# Redesigning a nanobody against a bacterial S4 domain protein

The target was an RNA-binding S4 domain-containing protein from bacteria, possibly a single domain of it.

Target sequence: MDEFTITGDYIELDKLLKAARLCGTGGEARIVISEGLVTVNGETELRLRRKVLPGMAVCYDGQTLTVR

The binder began as this 126-residue nanobody: QVQLVESGGGLVQAGGSLRLSCAASGRTSSINSMGWFRQAQGKEREFVATINFILGKTYYTNSVKGRFTISRDDATNTVYLQMNSLKPEDTAIYYCAALKIRPSPDDDYYDREYYWGQGTQVTVSS

Predicted structure:
Amino acid sequence: MDEFTITGDYIELDKLLKAARLCGTGGEARIVISEGLVTVNGETELRLRRKVLPGMAVCYDGQTLTVR
Amino acid sequence: QVQLVESGGGLVQAGGSLRLSCAASGRTSSINSMGWFRQAQGKEREFVATINFILGKTYYTNSVKGRFTISRDDATNTVYLQMNSLKPEDTAIYYCAALKIRPSPDDDYYDREYYWGQGTQVTVSS
Repeated sequence: MDEFTITGDYIELDKLLKAARLCGTGGEARIVISEGLVTVNGETELRLRRKVLPGMAVCYDGQTLTVR
Repeated sequence: QVQLVESGGGLVQAGGSLRLSCAASGRTSSINSMGWFRQAQGKEREFVATINFILGKTYYTNSVKGRFTISRDDATNTVYLQMNSLKPEDTAIYYCAALKIRPSPDDDYYDREYYWGQGTQVTVSS
């Protein structure tokens, strides 16, 4: 999965992981973020509600997702 | 509150195998995950593998995928790292880590608390 399109100005990181089906639930998303398993633009992100804007790349579990 | 005891390190020739063990004791009921990090001389400590007890999922750094397997003994709070097809670049001190995660008053993140073992040396010779 390479791209994820949003309709607003941004999406929060935990919601992104669920919406892109990288995580099955919001609870799962919050756990994997808190474990330091998710990066935003190559840097580990621990904030559950990190604002992810178009053009940012999110990596988790070997998959990279670019937000548009 | 949590003590971690590692074992299984040593010297091995390239292509060989080692199995690391980490036994957790103390207040272990709320441990979220356990795993392994390593630190080669002159480098920063890096993530190797983790097993999440809540999700039942395993995660690996790319350089060890297909060669290393992390597992848990369900009867104990012991995790293992089976290291196969070892290479000289796997030489490092391997640290067991346990992570507790809990909600915090700040709804933007969970509180995180790591517990670390003393480390066990793995040396892979050619």

The site covered a target helix from Glu28 to Glu35, the adjoining Gly36 and Leu37, an arginine-rich loop from Leu46 to Arg50, and a patch around Tyr60 and Asp61. All three binding loops of the nanobody (CDR1, CDR2 and CDR3) reached it. Numbering is sequential along each chain and follows no antibody scheme.

Every structure was a computed model, and every effect on binding was predicted from those models rather than measured. Each variant was made from the current lead, initially the starting nanobody, and compared with it.

## Arg112 to Gln

The predicted verdict on swapping binder Arg112 to Gln was much worse binding. This CDR3 arginine had hydrogen-bonded to the backbone of target Ser34 and rested against Leu46. With glutamine, no reliable binding arrangement emerged, perhaps because the shorter, neutral side chain could not bridge the target's helix and loop.

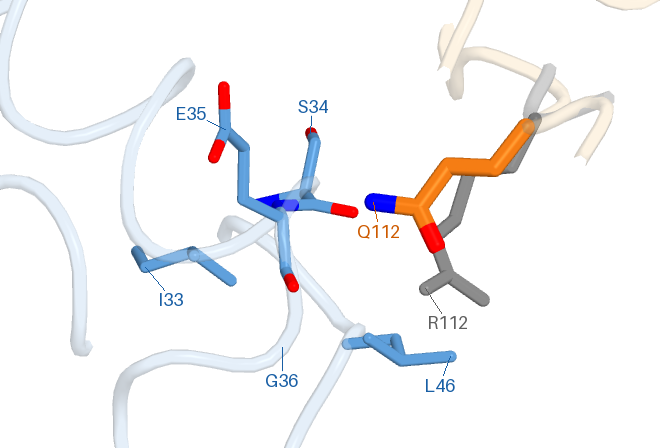
Arg112 to Gln, overlaid on the earlier pose near target Ser34, Glu35 and Leu46, with the old side chain gray, the new one orange and target residues blue. In every panel, a dashed line is a polar contact in that particular model; the description keeps to bonds found in a majority of the models.

## Tyr110 to Trp

In the models, the Tyr110 to Trp variant seemed to bind more strongly than the current lead. Both rings at this CDR3 position lay against target Arg30, Ser34 and Leu48, so the larger indole may simply have covered that surface better. Binder Ile54 lost its contact with target Ile31, but the variant became the current lead.

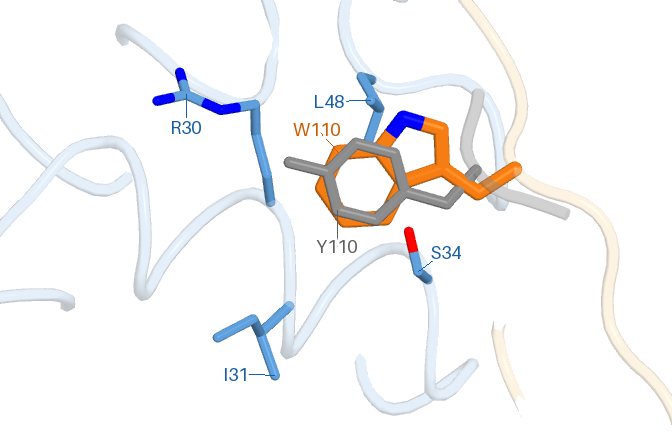
Tyr110 to Trp beside target Arg30, Ser34 and Leu48.

## Asp108 to Ile

Next to the current lead, the Asp108 to Ile variant was predicted to bind worse. In CDR3, the aspartate had touched target Arg47 and Arg49 and hydrogen-bonded to the backbone of Leu48 and Arg49. Isoleucine kept only the backbone-to-backbone bond with Leu48, and binder Tyr109 came away from target Leu46. Removing a negative charge beside this positive loop was a likely cause.

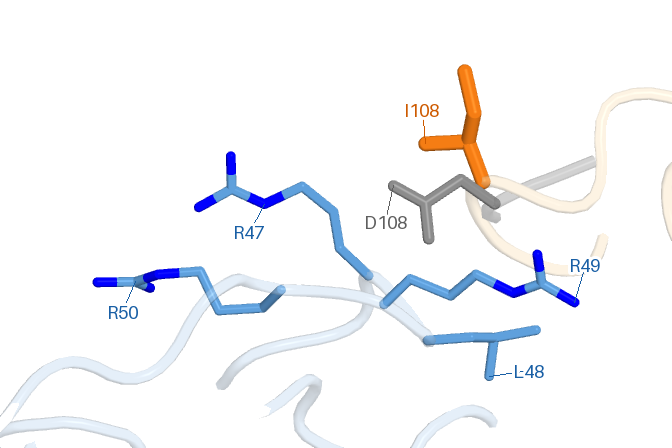
Asp108 to Ile with the target loop from Arg47 to Arg50.

## Asp107 to Tyr

With Asp107 to Tyr in CDR3, the modelled interface became weaker. The lead's aspartate only grazed target Leu48 and Arg49, as did the tyrosine. Binder Tyr109 gained a contact with target Arg47, while binder Asp108 stopped resting against Arg49. These small shifts explained little, though the lost negative charge may have mattered.

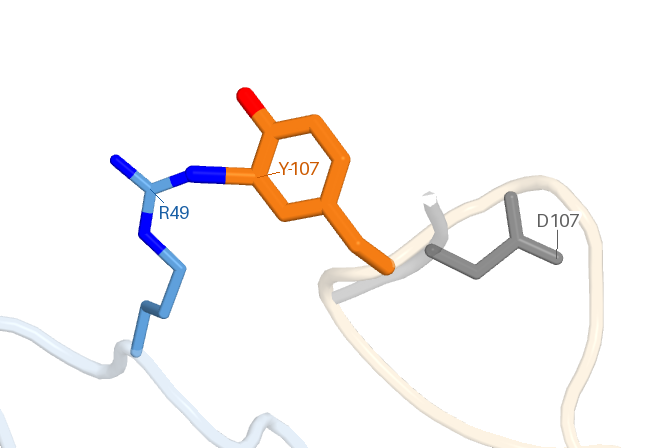
Asp107 to Tyr near target Arg49.

## Asn32 to Tyr

Asn32 to Tyr made for a far worse predicted binder. The CDR1 asparagine had hydrogen-bonded to target Glu35, and the variant could not be placed on the target with confidence. A large ring probably did not fit where the small amide had met the helix.

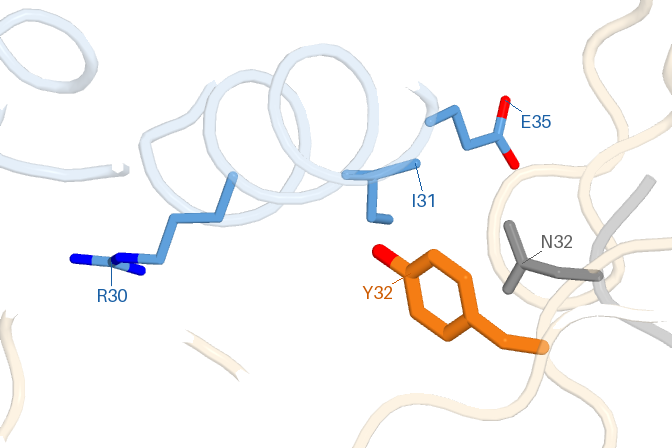
Asn32 to Tyr with target Arg30, Ile31 and Glu35.

## Trp110 to Leu

As for Trp110 to Leu, the binder ended up with weaker predicted binding. Leucine still touched target Ser34 and Leu48 but no longer reached Arg30. Added contacts from binder Ile54 to target Ile31 and from binder Tyr109 to target Arg47 did not compensate. The position appeared to reward a broad aromatic face, and Trp110 stayed.

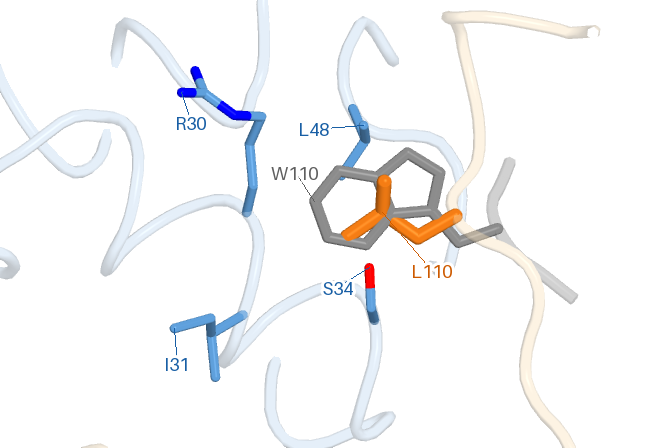
Trp110 to Leu beside target Arg30, Ser34 and Leu48.

## Arg112 to Pro

For Arg112 to Pro, the computed verdict was a large loss of binding. No dependable complex was found, whereas arginine had held target Ser34 and Leu46. Proline has neither the reach nor the hydrogen-bond donors of arginine, and it may also have distorted CDR3.

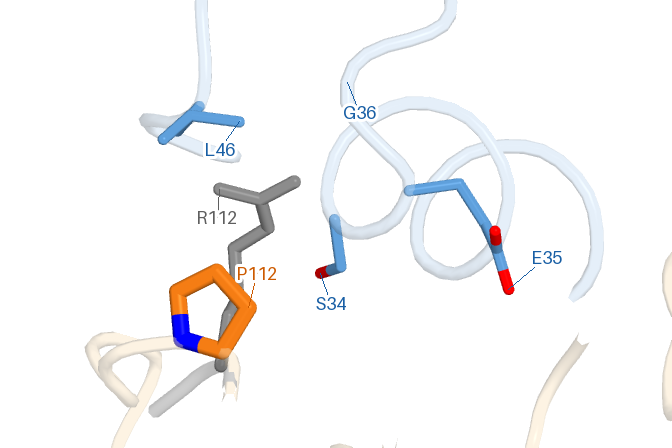
Arg112 to Pro, overlaid on the earlier pose near target Ser34, Glu35 and Leu46.

## Tyr59 to Glu

The Tyr59 to Glu variant appeared, by prediction, to bind far less strongly than the current lead. This CDR2 tyrosine had lain across target Leu37, Tyr60 and Asp61 and hydrogen-bonded to Tyr60. The variant had no trustworthy placement. Glutamate removed the ring and would have put a negative charge near Asp61, both plausibly harmful.

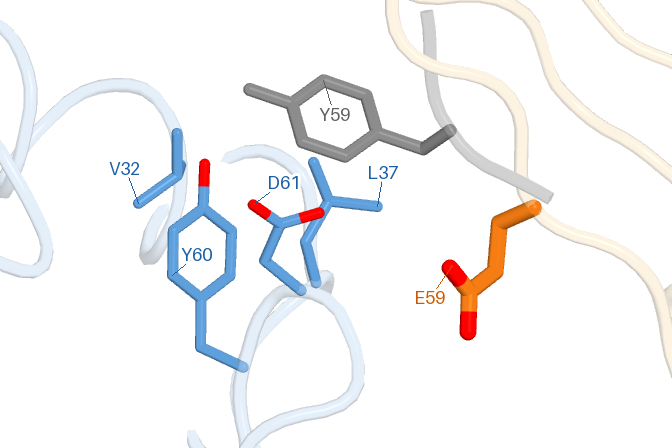
Tyr59 to Glu with target Leu37, Tyr60 and Asp61.

## Arg112 to Ile

Compared with the current lead, the Arg112 to Ile variant was expected to bind far worse, and its position on the target was again uncertain. Isoleucine could in principle suit target Leu46, but its side chain cannot bond to the Ser34 backbone. Together with glutamine and proline, it suggested a need for arginine's long side chain and charged, hydrogen-bonding tip.

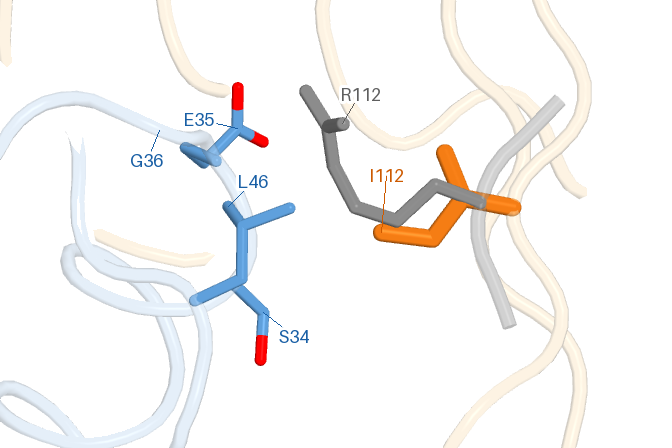
Arg112 to Ile, overlaid on the earlier pose near target Ser34, Gly36 and Leu46.

## Tyr59 to Ile

Under Tyr59 to Ile, the predicted interface became much weaker. Isoleucine kept contact with target Leu37, Tyr60 and Asp61 but lost the hydrogen bond to Tyr60. Binder Lys57 abandoned its salt bridge with target Glu28 for one with Asp61 and a contact with Tyr60. Binder Thr50 also met target Leu37, and binder Asp108 no longer rested against target Arg49. The missing hydrogen bond and the redirected lysine may both have contributed.

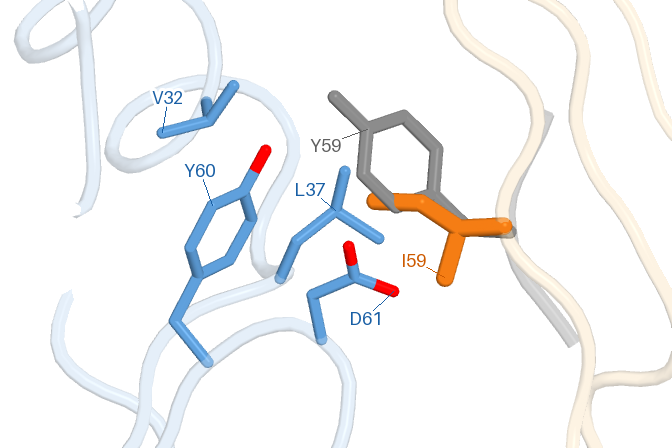
Tyr59 to Ile with target Leu37, Tyr60 and Asp61.

## Asn52 to Phe

Against the target, Asn52 to Phe gave a much poorer binder in the models. The CDR2 asparagine had hydrogen-bonded to target Glu35, and with phenylalanine no convincing complex formed. The rigid ring may have been too bulky for the space beside the helix.

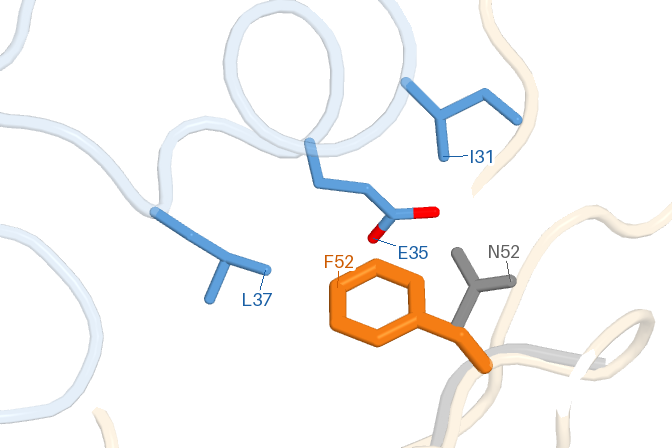
Asn52 to Phe, overlaid on the earlier pose near target Ile31, Glu35 and Leu37.

## Lys57 to Gln

After Lys57 to Gln in CDR2, predicted binding ended up far worse. The lysine had formed a salt bridge with target Glu28, which neutral glutamine cannot make. The variant lacked a well-defined placement, suggesting that this charge pair helped anchor CDR2.

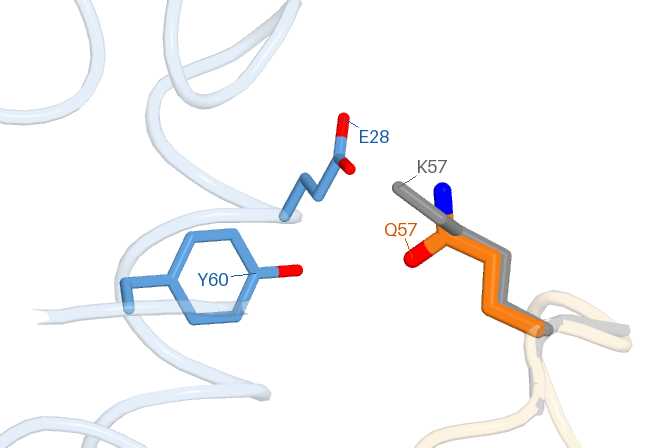
Lys57 to Gln, overlaid on the earlier pose near target Glu28 and Tyr60.

## Asp107 to Gly

The verdict on Asp107 to Gly was that modelled binding worsened. Aspartate had only brushed target Leu48 and Arg49, and glycine made no lasting contact. Next door, however, binder Asp108 lost its hydrogen bonds to the backbone of both residues, although binder Ile54 regained target Ile31. Since tyrosine had also disturbed Asp108, Asp107 probably helped hold its neighbor in place.

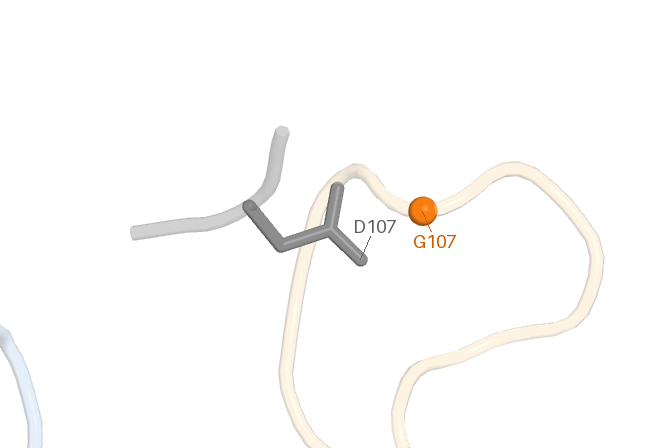
Asp107 to Gly, with the old binder overlaid on the new pose and no target residue close enough to draw.

## Tyr109 to Val

The Tyr109 to Val variant seemed to bind more strongly than the current lead in the predictions. In CDR3, tyrosine had touched only target Leu46, whereas valine touched both Leu46 and Arg47. Binder Asp108 also gained a salt bridge with target Arg49. The compact side chain may have let the two loops settle closer. This variant, carrying Val109 and Trp110, became the current lead.

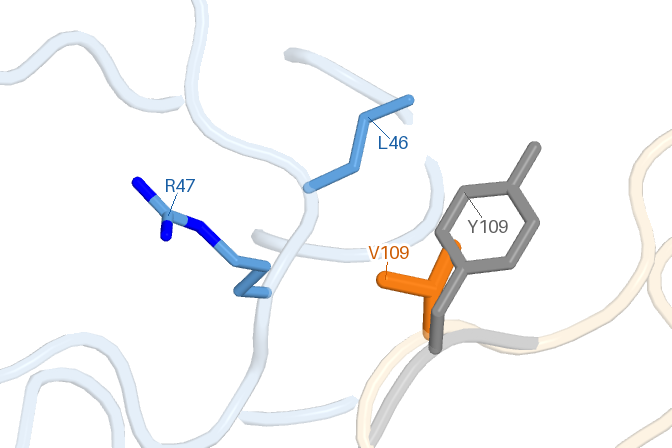
Tyr109 to Val beside target Leu46 and Arg47.

## Asn52 to Ile

Set against the current lead, the Asn52 to Ile variant was computed to bind better. It traded the hydrogen bond to target Glu35 for close packing against Ile31 and Glu35. That bond was evidently dispensable, which pointed to size or shape as the trouble with phenylalanine. Ile52 joined Val109 and Trp110 in the current lead.

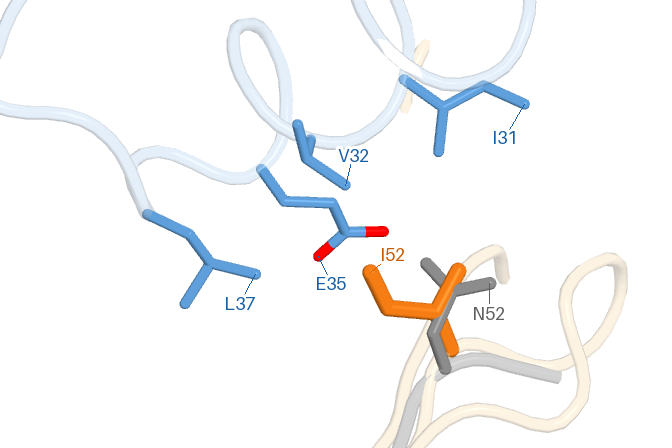
Asn52 to Ile with target Ile31, Glu35 and Leu37.

## Tyr59 to Arg

With Tyr59 to Arg, the interface was predicted to weaken. Arginine preserved the contacts with target Leu37, Tyr60 and Asp61, kept the hydrogen bond to Tyr60 and added a salt bridge with Asp61. Binder Phe47 and Thr50 also reached target Leu37, but binder Ile52 lost target Ile31. That loss or the missing ring may have outweighed the gains, though the contacts gave no clear answer.

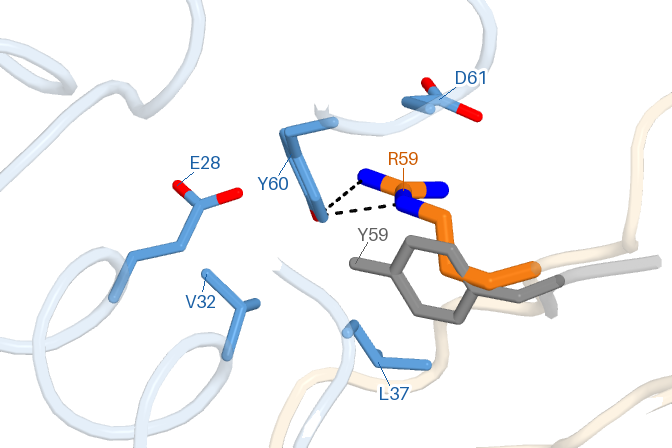
Tyr59 to Arg with target Leu37, Tyr60 and Asp61.

## Asp108 to Glu

As for Asp108 to Glu, the binder was expected to bind about as well as before. Like isoleucine, glutamate retained only the backbone-to-backbone bond with target Leu48, losing the other hydrogen bonds, the contacts with Arg47 and Arg49 and the salt bridge. Contacts therefore did not explain why it was tolerated, but its negative charge might. The lead kept Asp108.

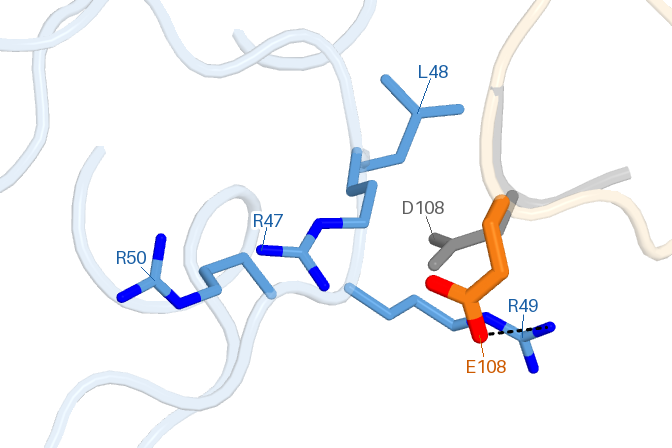
Asp108 to Glu with the target loop from Arg47 to Arg50.

## The final design

The best design combined Asn52 to Ile, Tyr109 to Val and Tyr110 to Trp. It was predicted to bind far better than the starting nanobody, and its interface was modelled with confidence.

Final sequence: QVQLVESGGGLVQAGGSLRLSCAASGRTSSINSMGWFRQAQGKEREFVATIIFILGKTYYTNSVKGRFTISRDDATNTVYLQMNSLKPEDTAIYYCAALKIRPSPDDDVWDREYYWGQGTQVTVSS

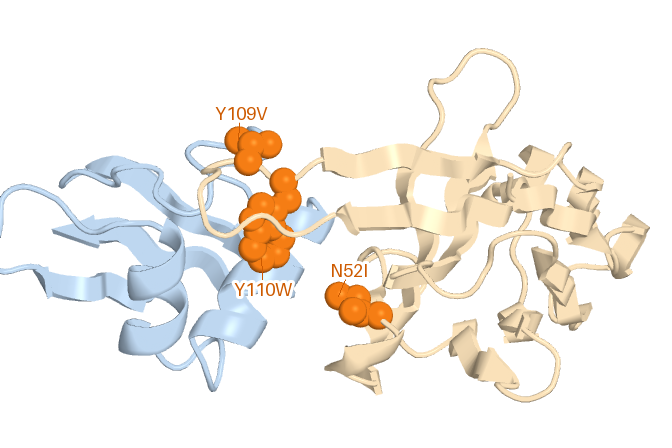
The final complex, with the target pale blue, the binder pale orange and the side chains that differ from the start as orange spheres.

## What this target wants from a binder

Along the target helix, the predictions favored polar anchors on the binder: Lys57 paired with target Glu28, and Arg112 bonded to the backbone of target Ser34 and Glu35. They preferred a medium-sized hydrophobic side chain, isoleucine, at binder position 52, against target Ile31 and Glu35. At binder position 59, tyrosine beat every alternative tried, probably by offering both a ring and a hydrogen bond to the patch around target Tyr60.

Facing the arginine-rich loop, the predictions favored a binder with Asp107, an acidic residue at 108, a compact valine at 109 and a broad tryptophan at 110 spanning target Arg30 and Leu48.

They disfavored bulky rings at binder positions 32 and 52, loss of the negative charge at 107 or 108, leucine at 110, and every tested replacement of Lys57, Tyr59 or Arg112.